# Side-chain swaps in a nanobody against an AIG2-like protein

Target, a gamma-glutamylcyclotransferase AIG2-like domain-containing protein from Candidatus Pelagibacteraceae: MIKALFVYGSLQPGAENEKYLKHIKGSWKEGYVLGNLVTEGWGSKIGFPVIRLNNKGDQIKGWLLESDELDRNWKMLDEFEGEEYKRSVTDIYLKDGSKQLAYIYELNE

Starting nanobody: QVQLQESGGGLVQAGGSLRLSCAASGSTLSRKMVGWYRQAPGKQREFVAISPGGHLKYAGSVKGRFTISRDNAKNTVYLQMNSLEPEDTAVYYCNVRIKKKDYWGQGTQVTVSA

Co-folded model of the target and the binder:
Amino acid sequence: MIKALFVYGSLQPGAENEKYLKHIKGSWKEGYVLGNLVTEGWGSKIGFPVIRLNNKGDQIKGWLLESDELDRNWKMLDEFEGEEYKRSVTDIYLKDGSKQLAYIYELNE
Amino acid sequence: QVQLQESGGGLVQAGGSLRLSCAASGSTLSRKMVGWYRQAPGKQREFVAISPGGHLKYAGSVKGRFTISRDNAKNTVYLQMNSLEPEDTAVYYCNVRIKKKDYWGQGTQVTVSA
Repeated sequence: MIKALFVYGSLQPGAENEKYLKHIKGSWKEGYVLGNLVTEGWGSKIGFPVIRLNNKGDQIKGWLLESDELDRNWKMLDEFEGEEYKRSVTDIYLKDGSKQLAYIYELNE
Repeated sequence: QVQLQESGGGLVQAGGSLRLSCAASGSTLSRKMVGWYRQAPGKQREFVAISPGGHLKYAGSVKGRFTISRDNAKNTVYLQMNSLEPEDTAVYYCNVRIKKKDYWGQGTQVTVSA
């Protein structure tokens, strides 16, 4: 069971919407995911980050939250992200050189 | 057929407030990306506020003065505009994105006098 979420936008620590994750007990680690930030549509014009996962893409920096509490929060997080995102699983690369599977909200194509 | 109807525009003195409404029919606004854009004379249309799902994003020029909100039960999105300035004078457009297609209202004029 995957108990991790990678965030790269407004849900990050210190960002506009961190409050949606602040009540979740867990550990935070910096890392990156492979993909491309979408350069077309509404997100690119206003600087609202949306990723398209791509194993040959750029390194997109962000934060990994590990928590046993995520399973009871997925419904709230899915509602918050809305229909423009979907929750997917991908490899997250950590600063210590390891990698780990995590959920991520990516572009819902 | 999705339709958007804006209301609430008008003439207001600088420092005043207005609340714009955008009623939607033909689709629910729940979980959709909704937004407000504006176009001043001789300028390109610019984003004012958007809300993809529960996210909120504001243009720097309106942050702290304007608030986007929605009432899913009334299928309506709002823009509360406080501390209005003459530079806020524009036609304001409601937007919703459904299945990757953008829908727009007809626009409502907001005029802020000095």

The target site includes an acidic stretch from Asp78 to Glu84 and a largely hydrophobic patch around Trp42, Ile46 and Phe48. The nanobody meets it with its three binding loops (CDR1, CDR2 and CDR3) and some framework. Numbering runs sequentially along each chain, without an antibody scheme.

Structures and binding changes are all computed predictions, not measurements. Every swap is made in the binder, on the current lead, meaning the best design so far.

## Gly53 to Pro

Problem: Would you expect Gly53 to Pro to loosen the binder's hold?

Solution: Yes, the predicted hold loosens, and the starting design stays. Gly53 in CDR2 grazes target Phe80, Glu81 and Gly82, while the mutant has no reliable placement. Proline's ring may force an unsuitable bend in the loop.

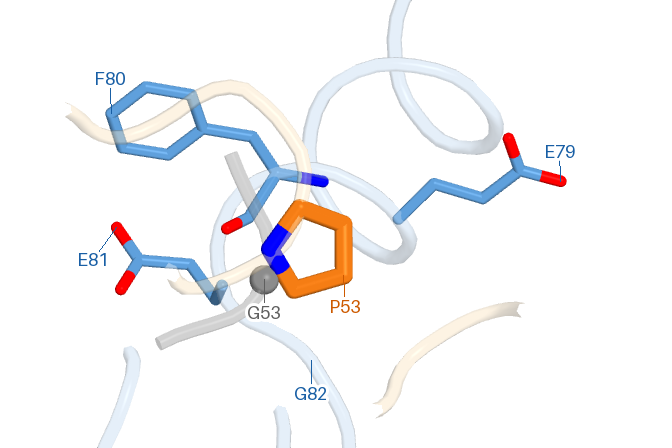
Gly53 to Pro near target Glu79 to Gly82, with the old side chain gray, the new one orange and target residues blue. In every panel, a dashed line is a polar contact in that particular model; the discussion ignores those that don't recur across predictions.

## Ser30 to Arg, Gly53 to Ser

Problem: If you tried Ser30 to Arg with Gly53 to Ser, what would you anticipate?

Solution: Binding is predicted to improve, and this mutant becomes the current lead. In CDR1, Ser30 only brushes target Glu83, whereas Arg30 lies against target Glu79 and forms a salt bridge with it. Ser53 turns a glancing contact into a hydrogen bond to that glutamate's backbone. Both suit an acidic surface, though their contributions cannot be separated.

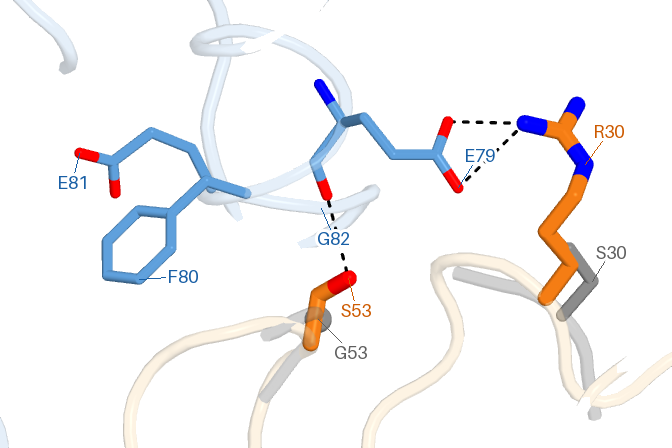
Ser30 to Arg and Gly53 to Ser beside target Glu79 to Gly82.

## Arg31 to Ser, Gly54 to Leu

Problem: Does Arg31 to Ser with Gly54 to Leu compromise binding?

Solution: Yes, predicted binding falls sharply, so neither swap is kept. Arg31 in CDR1 hydrogen-bonds to the backbone of target Asp78, Gly82 and Glu83, and Gly54 in CDR2 pairs backbone to backbone with target Phe80. No dependable complex emerges. Serine may be too short, leucine too bulky, or both.

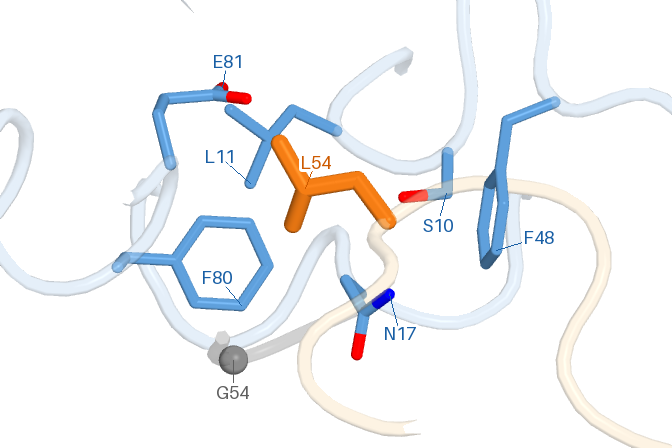
Gly54 to Leu, laid onto the earlier design's pose, near target Ser10, Phe48, Phe80 and Glu81.

## Asp102 to Glu

Problem: Is Asp102 to Glu worth making?

Solution: Not for binding, where essentially no change is expected. Neither residue makes steady target contact from this CDR3 position, and the charge is the same. The current lead keeps Asp102.

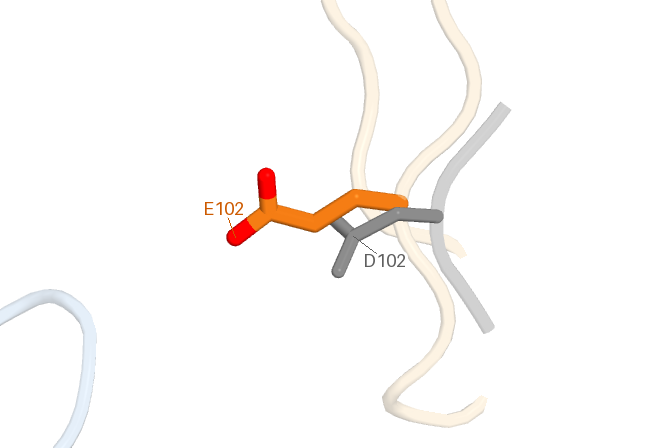
Asp102 to Glu, with no target residue close enough to draw.

## Arg30 to Tyr, Pro52 to Leu

Problem: Would Arg30 to Tyr with Pro52 to Leu strengthen the grip?

Solution: No, predicted binding stays roughly level, and the current lead stands. Tyr30 still rests on target Glu79, with a hydrogen bond replacing the salt bridge. In CDR2, Leu52 keeps proline's contacts with target Trp42 and Phe48 and also reaches Glu84 and Tyr85. Both swaps may be tolerated, or one may offset the other.

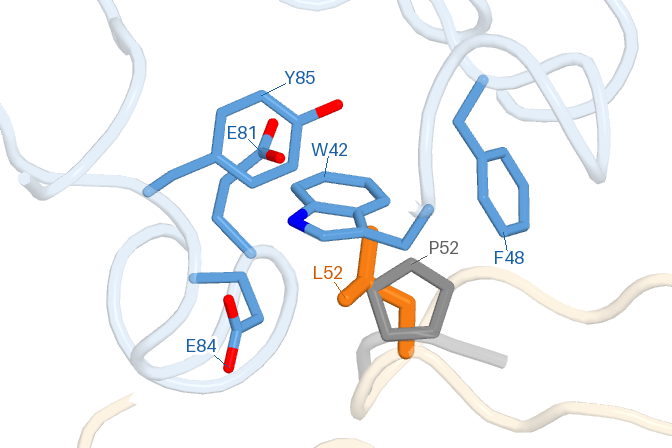
Pro52 to Leu among target Trp42, Phe48, Glu84 and Tyr85.

## His55 to Arg, Leu56 to Phe, Lys57 to Gln, Lys101 to Glu

Problem: Do His55 to Arg, Leu56 to Phe, Lys57 to Gln and Lys101 to Glu together help, hurt or do neither?

Solution: They are predicted to help, and all four enter the current lead. In CDR2, Arg55 keeps histidine's hydrogen bond to target Ser10 and its packing on Phe48 and Phe80, while a salt bridge replaces the hydrogen bond to Glu81. Gln57 leans on target Ile46, where lysine met Phe48. Position 56 remains peripheral, and position 101 in CDR3 has no steady contact. Binder Arg31 also gains a salt bridge to target Glu83. Better charge pairing is a plausible cause, but no swap is isolated.

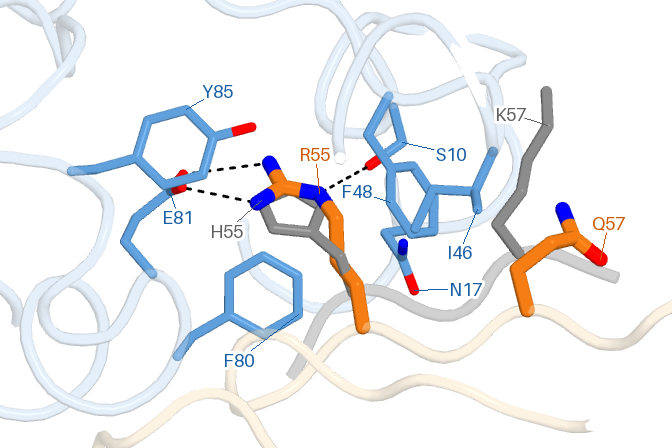
His55 to Arg and Lys57 to Gln near target Ser10, Ile46, Phe48, Phe80 and Glu81.

## Ile50 to Thr, Pro52 to Ser

Problem: Would you expect Ile50 to Thr with Pro52 to Ser to loosen the hold?

Solution: Yes, the modelled hold loosens greatly, and both are discarded. In CDR2, Ile50 sits against target Ile46 and Pro52 against target Trp42. The mutant's position is uncertain, but smaller, polar side chains probably cover this greasy patch poorly.

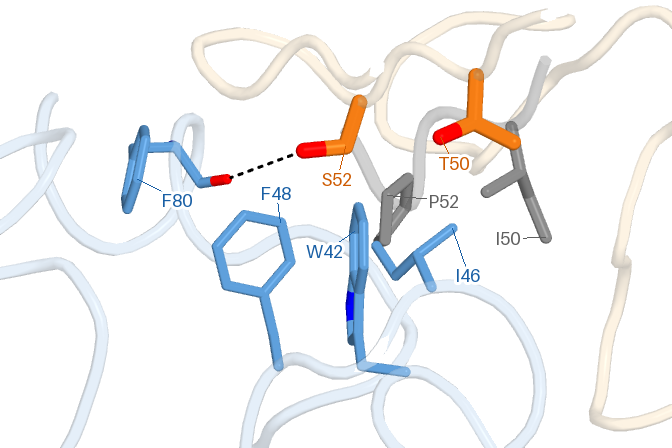
Ile50 to Thr and Pro52 to Ser facing target Trp42, Ile46 and Phe48.

## Met33 to Arg, Ser53 to Gly, Arg55 to His, Phe56 to Leu

Problem: What would you anticipate from combining Met33 to Arg, Ser53 to Gly, Arg55 to His and Phe56 to Leu?

Solution: A steep decline is predicted, so the current lead stays. In CDR1, Arg33 retains methionine's contact with target Glu84 but loses Trp42. The other swaps restore starting residues: Gly53 gives up the bond to target Glu79, His55 trades the Glu81 salt bridge for a hydrogen bond, and Leu56 stays marginal. Elsewhere, binder Gln57 leaves target Ile46, and binder Arg31 shifts its salt bridge from Glu83 to Glu79. A new bridge from binder Arg97 to target Glu40 evidently fails to compensate.

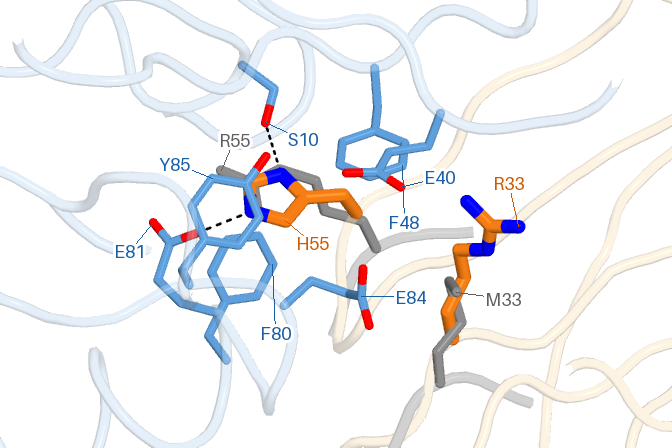
Arg55 to His and Met33 to Arg near target Ser10, Glu40, Glu81 and Glu84.

## Arg31 to Gln, Ser53 to Ile

Problem: Does Arg31 to Gln with Ser53 to Ile compromise binding?

Solution: Yes, severely in the prediction, and the mutant is dropped without a trustworthy pose. Glutamine cannot reproduce Arg31's salt bridge to target Glu83, and isoleucine lacks serine's hydroxyl beside the backbone of target Glu79. Either loss could be responsible.

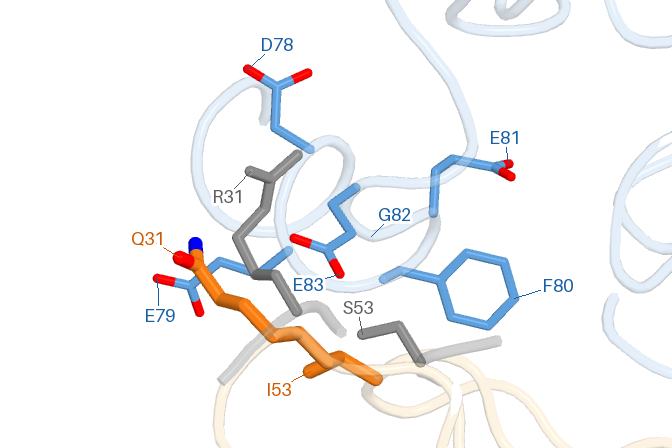
Arg31 to Gln and Ser53 to Ile along target Asp78 to Glu83.

## Arg97 to Tyr

Problem: Is Arg97 to Tyr worth making?

Solution: Probably not, as predicted binding drops heavily and no clear docking remains. Arg97 in CDR3 only skims target Trp42 and Glu84, so its contacts do not explain the loss. The current lead keeps arginine.

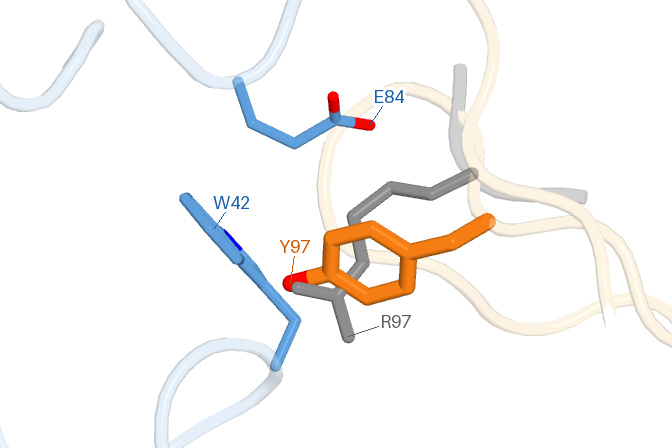
Arg97 to Tyr near target Trp42 and Glu84.

## Arg31 to Glu, Lys32 to Arg, Ser53 to Arg, Arg55 to Ser

Problem: Would Arg31 to Glu, Lys32 to Arg, Ser53 to Arg and Arg55 to Ser together strengthen the grip?

Solution: No, the computed grip is far weaker, with no settled pose, and none is kept. Arg31 and Lys32 both pair with target Glu83. Arg32 preserves the charge, but Glu31 would face like charges. Ser55 cannot form a salt bridge with target Glu81, and Arg53 may crowd the spot where serine bonds to Glu79. The blame cannot be divided.

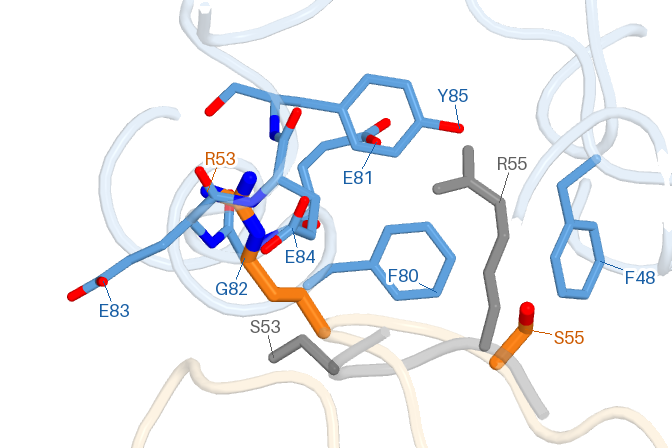
Arg55 to Ser and Ser53 to Arg, laid onto the earlier design's pose, near target Phe48 and Phe80 to Tyr85.

## Arg30 to Ile

Problem: Does Arg30 to Ile help, hurt or do neither?

Solution: It is predicted to hurt badly, leaving no convincing complex, so Arg30 stays. Isoleucine cannot form the salt bridge to target Glu79. Yet the Tyr30 mutant holds level without that bridge, and Ser30 allows docking, so this position may need polarity more than charge.

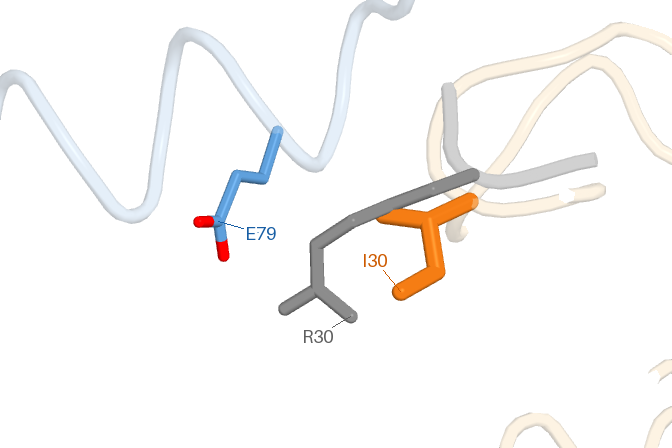
Arg30 to Ile beside target Glu79.

## Gly54 to Glu

Problem: Would you expect Gly54 to Glu to loosen the hold?

Solution: Yes, the predicted hold is much looser, and glycine stays. Glu54 rests against target Phe80 but loses the backbone hydrogen bond to it, although binder Arg31 gains a salt bridge to target Glu79. As the earlier Leu54 mutant also suggests, a side chain here may obstruct the close approach of the backbones.

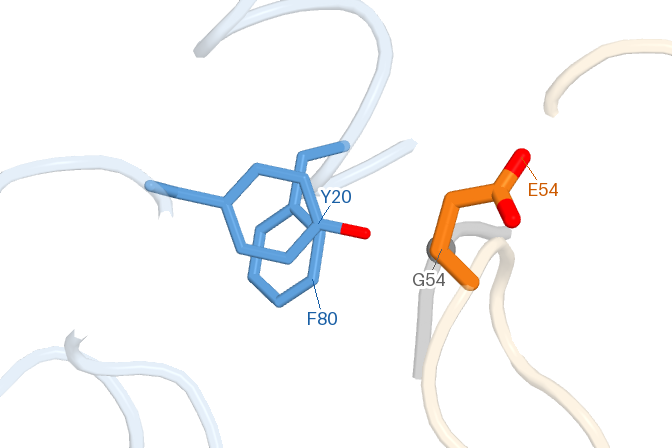
Gly54 to Glu near target Tyr20 and Phe80.

## Ser53 to Thr, Arg55 to Leu, Arg97 to Lys, Lys100 to Arg

Problem: If you tried Ser53 to Thr, Arg55 to Leu, Arg97 to Lys and Lys100 to Arg together, what would you anticipate?

Solution: A large decline is predicted, with no reliable placement, and the current lead stands. Leu55 is the most drastic change, lacking arginine's means of bonding to target Ser10 and Glu81. The conservative swaps could matter too: Ser53 bonds to target Glu79, Arg97 grazes Trp42 and Glu84, and Lys100 in CDR3 engages Glu84, Asn108 and Glu109.

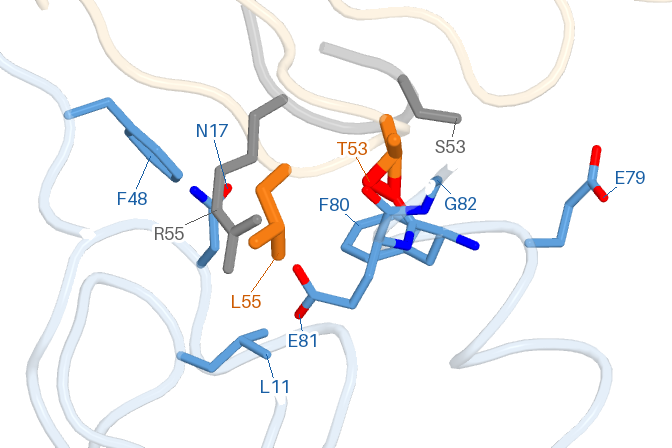
Arg55 to Leu and Ser53 to Thr near target Phe48 and Glu79 to Gly82.

## Gly35 to Asn

Problem: Does Gly35 to Asn compromise binding?

Solution: No, predicted binding strengthens, and this mutant becomes the current lead. Position 35, at the end of CDR1, makes no steady target contact before or after. However, binder Tyr37 gains a hydrogen bond to target Lys45, and binder Ile50 now packs against Trp42. Asparagine may act indirectly, by repositioning its neighbours.

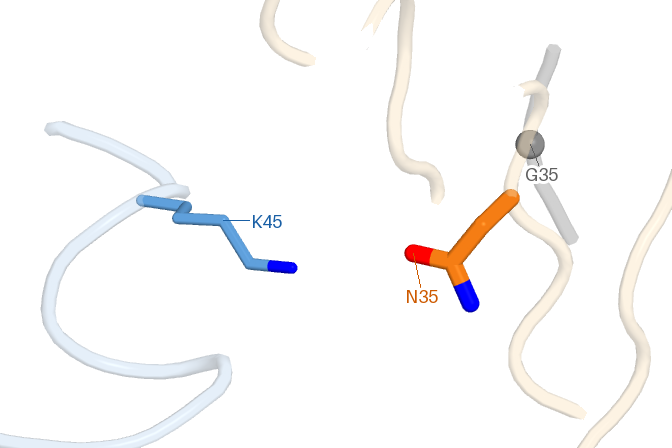
Gly35 to Asn near target Lys45.

## Arg30 to Leu, Pro52 to Asp, Ser53 to Gly, Phe56 to Leu

Problem: Is the combination of Arg30 to Leu, Pro52 to Asp, Ser53 to Gly and Phe56 to Leu worthwhile?

Solution: Probably not, since predicted binding plunges and the pose becomes uncertain. None is kept. Arg30 and Ser53 both hold target Glu79, so replacing them likely weakens that anchor. Asp52 puts charge where proline meets target Trp42 and Ile46, while Phe56 has little contact to lose.

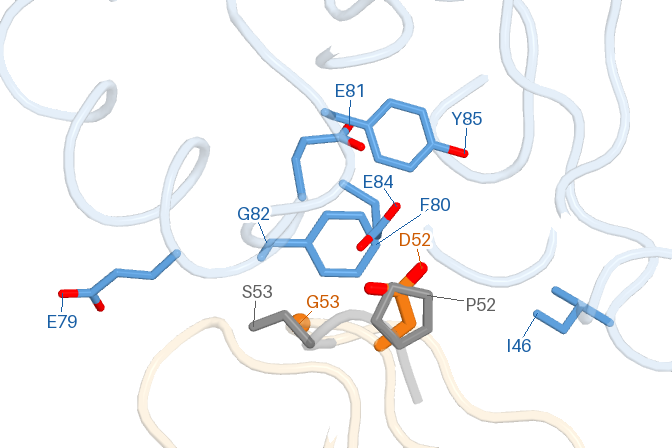
Pro52 to Asp and Ser53 to Gly near target Ile46 and Glu79 to Gly82.

## Arg55 to Ile

Problem: Would Arg55 to Ile strengthen the grip?

Solution: No, the modelled grip weakens greatly, without a credible pose, and Arg55 stays. Arginine hydrogen-bonds to target Ser10 and Tyr85, pairs with Glu81 and lies against Phe48 and Phe80. Isoleucine offers only packing. Histidine also supports docking, so polar bonding probably matters here.

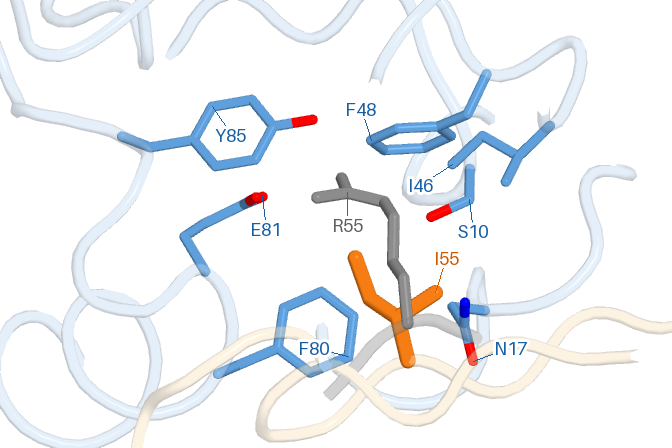
Arg55 to Ile among target Ser10, Phe48, Phe80, Glu81 and Tyr85.

## Arg97 to Ser

Problem: Does Arg97 to Ser help, hurt or do neither?

Solution: It is predicted to hurt greatly, with no dependable complex, so the current lead stays. Arginine's faint contacts with target Trp42 and Glu84 again cannot explain this. Since both bulky tyrosine and small serine fare poorly, arginine may supply useful charge or support the loop.

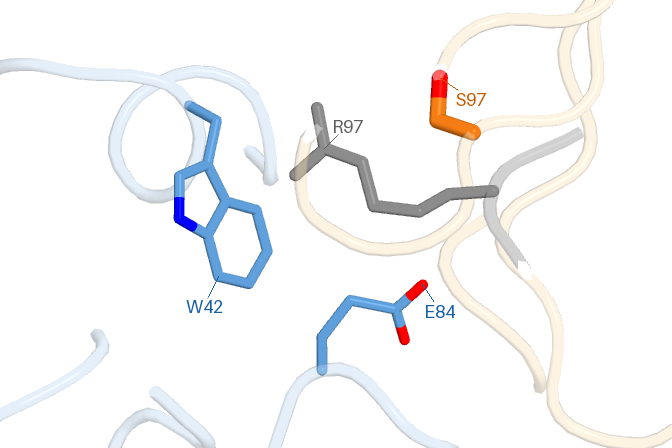
Arg97 to Ser near target Trp42 and Glu84.

## The resulting design

The overall best is the Gly35 to Asn mutant, which also carries Arg30, Ser53, Arg55, Phe56, Gln57 and Glu101. It is predicted to bind far better than the starting nanobody, with a confidently modelled interface.

Final sequence: QVQLQESGGGLVQAGGSLRLSCAASGSTLRRKMVNWYRQAPGKQREFVAISPSGRFQYAGSVKGRFTISRDNAKNTVYLQMNSLEPEDTAVYYCNVRIKKEDYWGQGTQVTVSA

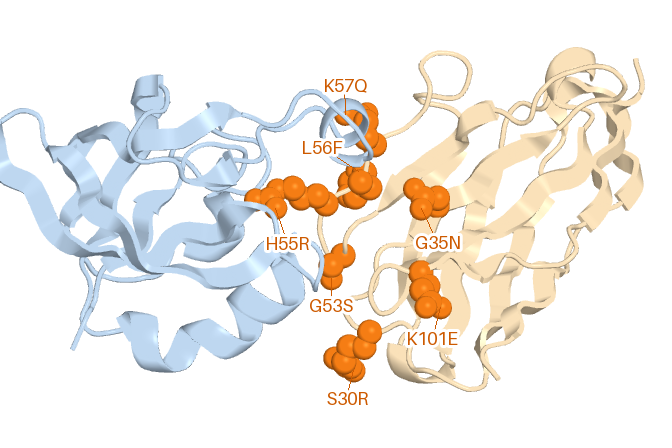
The whole final complex, with the target pale blue, the binder pale orange and side chains that differ from the start as orange spheres.

## What this target wants

The predictions favor positive and polar side chains along the acidic stretch. Binder Arg30 pairs with target Glu79, Arg31 bonds to the nearby backbone, Lys32 pairs with Glu83, and Lys100 with Glu84. Arg55 combines aromatic packing with bonds to target Ser10, Glu81 and Tyr85.

They also favor small residues where CDR2 meets the target backbone, namely Ser53 and Gly54, and nonpolar ones at binder positions 33, 50 and 52 against target Trp42 and Ile46. Evidence for positions 31 to 33, 50, 52 and 100 rests on contacts and combined swaps. Binder Asn35 and Arg97 appear valuable despite little direct contact.

The swaps to avoid, on these predictions, are aliphatic residues at 30 or 55, proline at 53, bulk at 54 and replacement of Arg97, and probably also removal of the charge at 31 or polar residues at 50 and 52.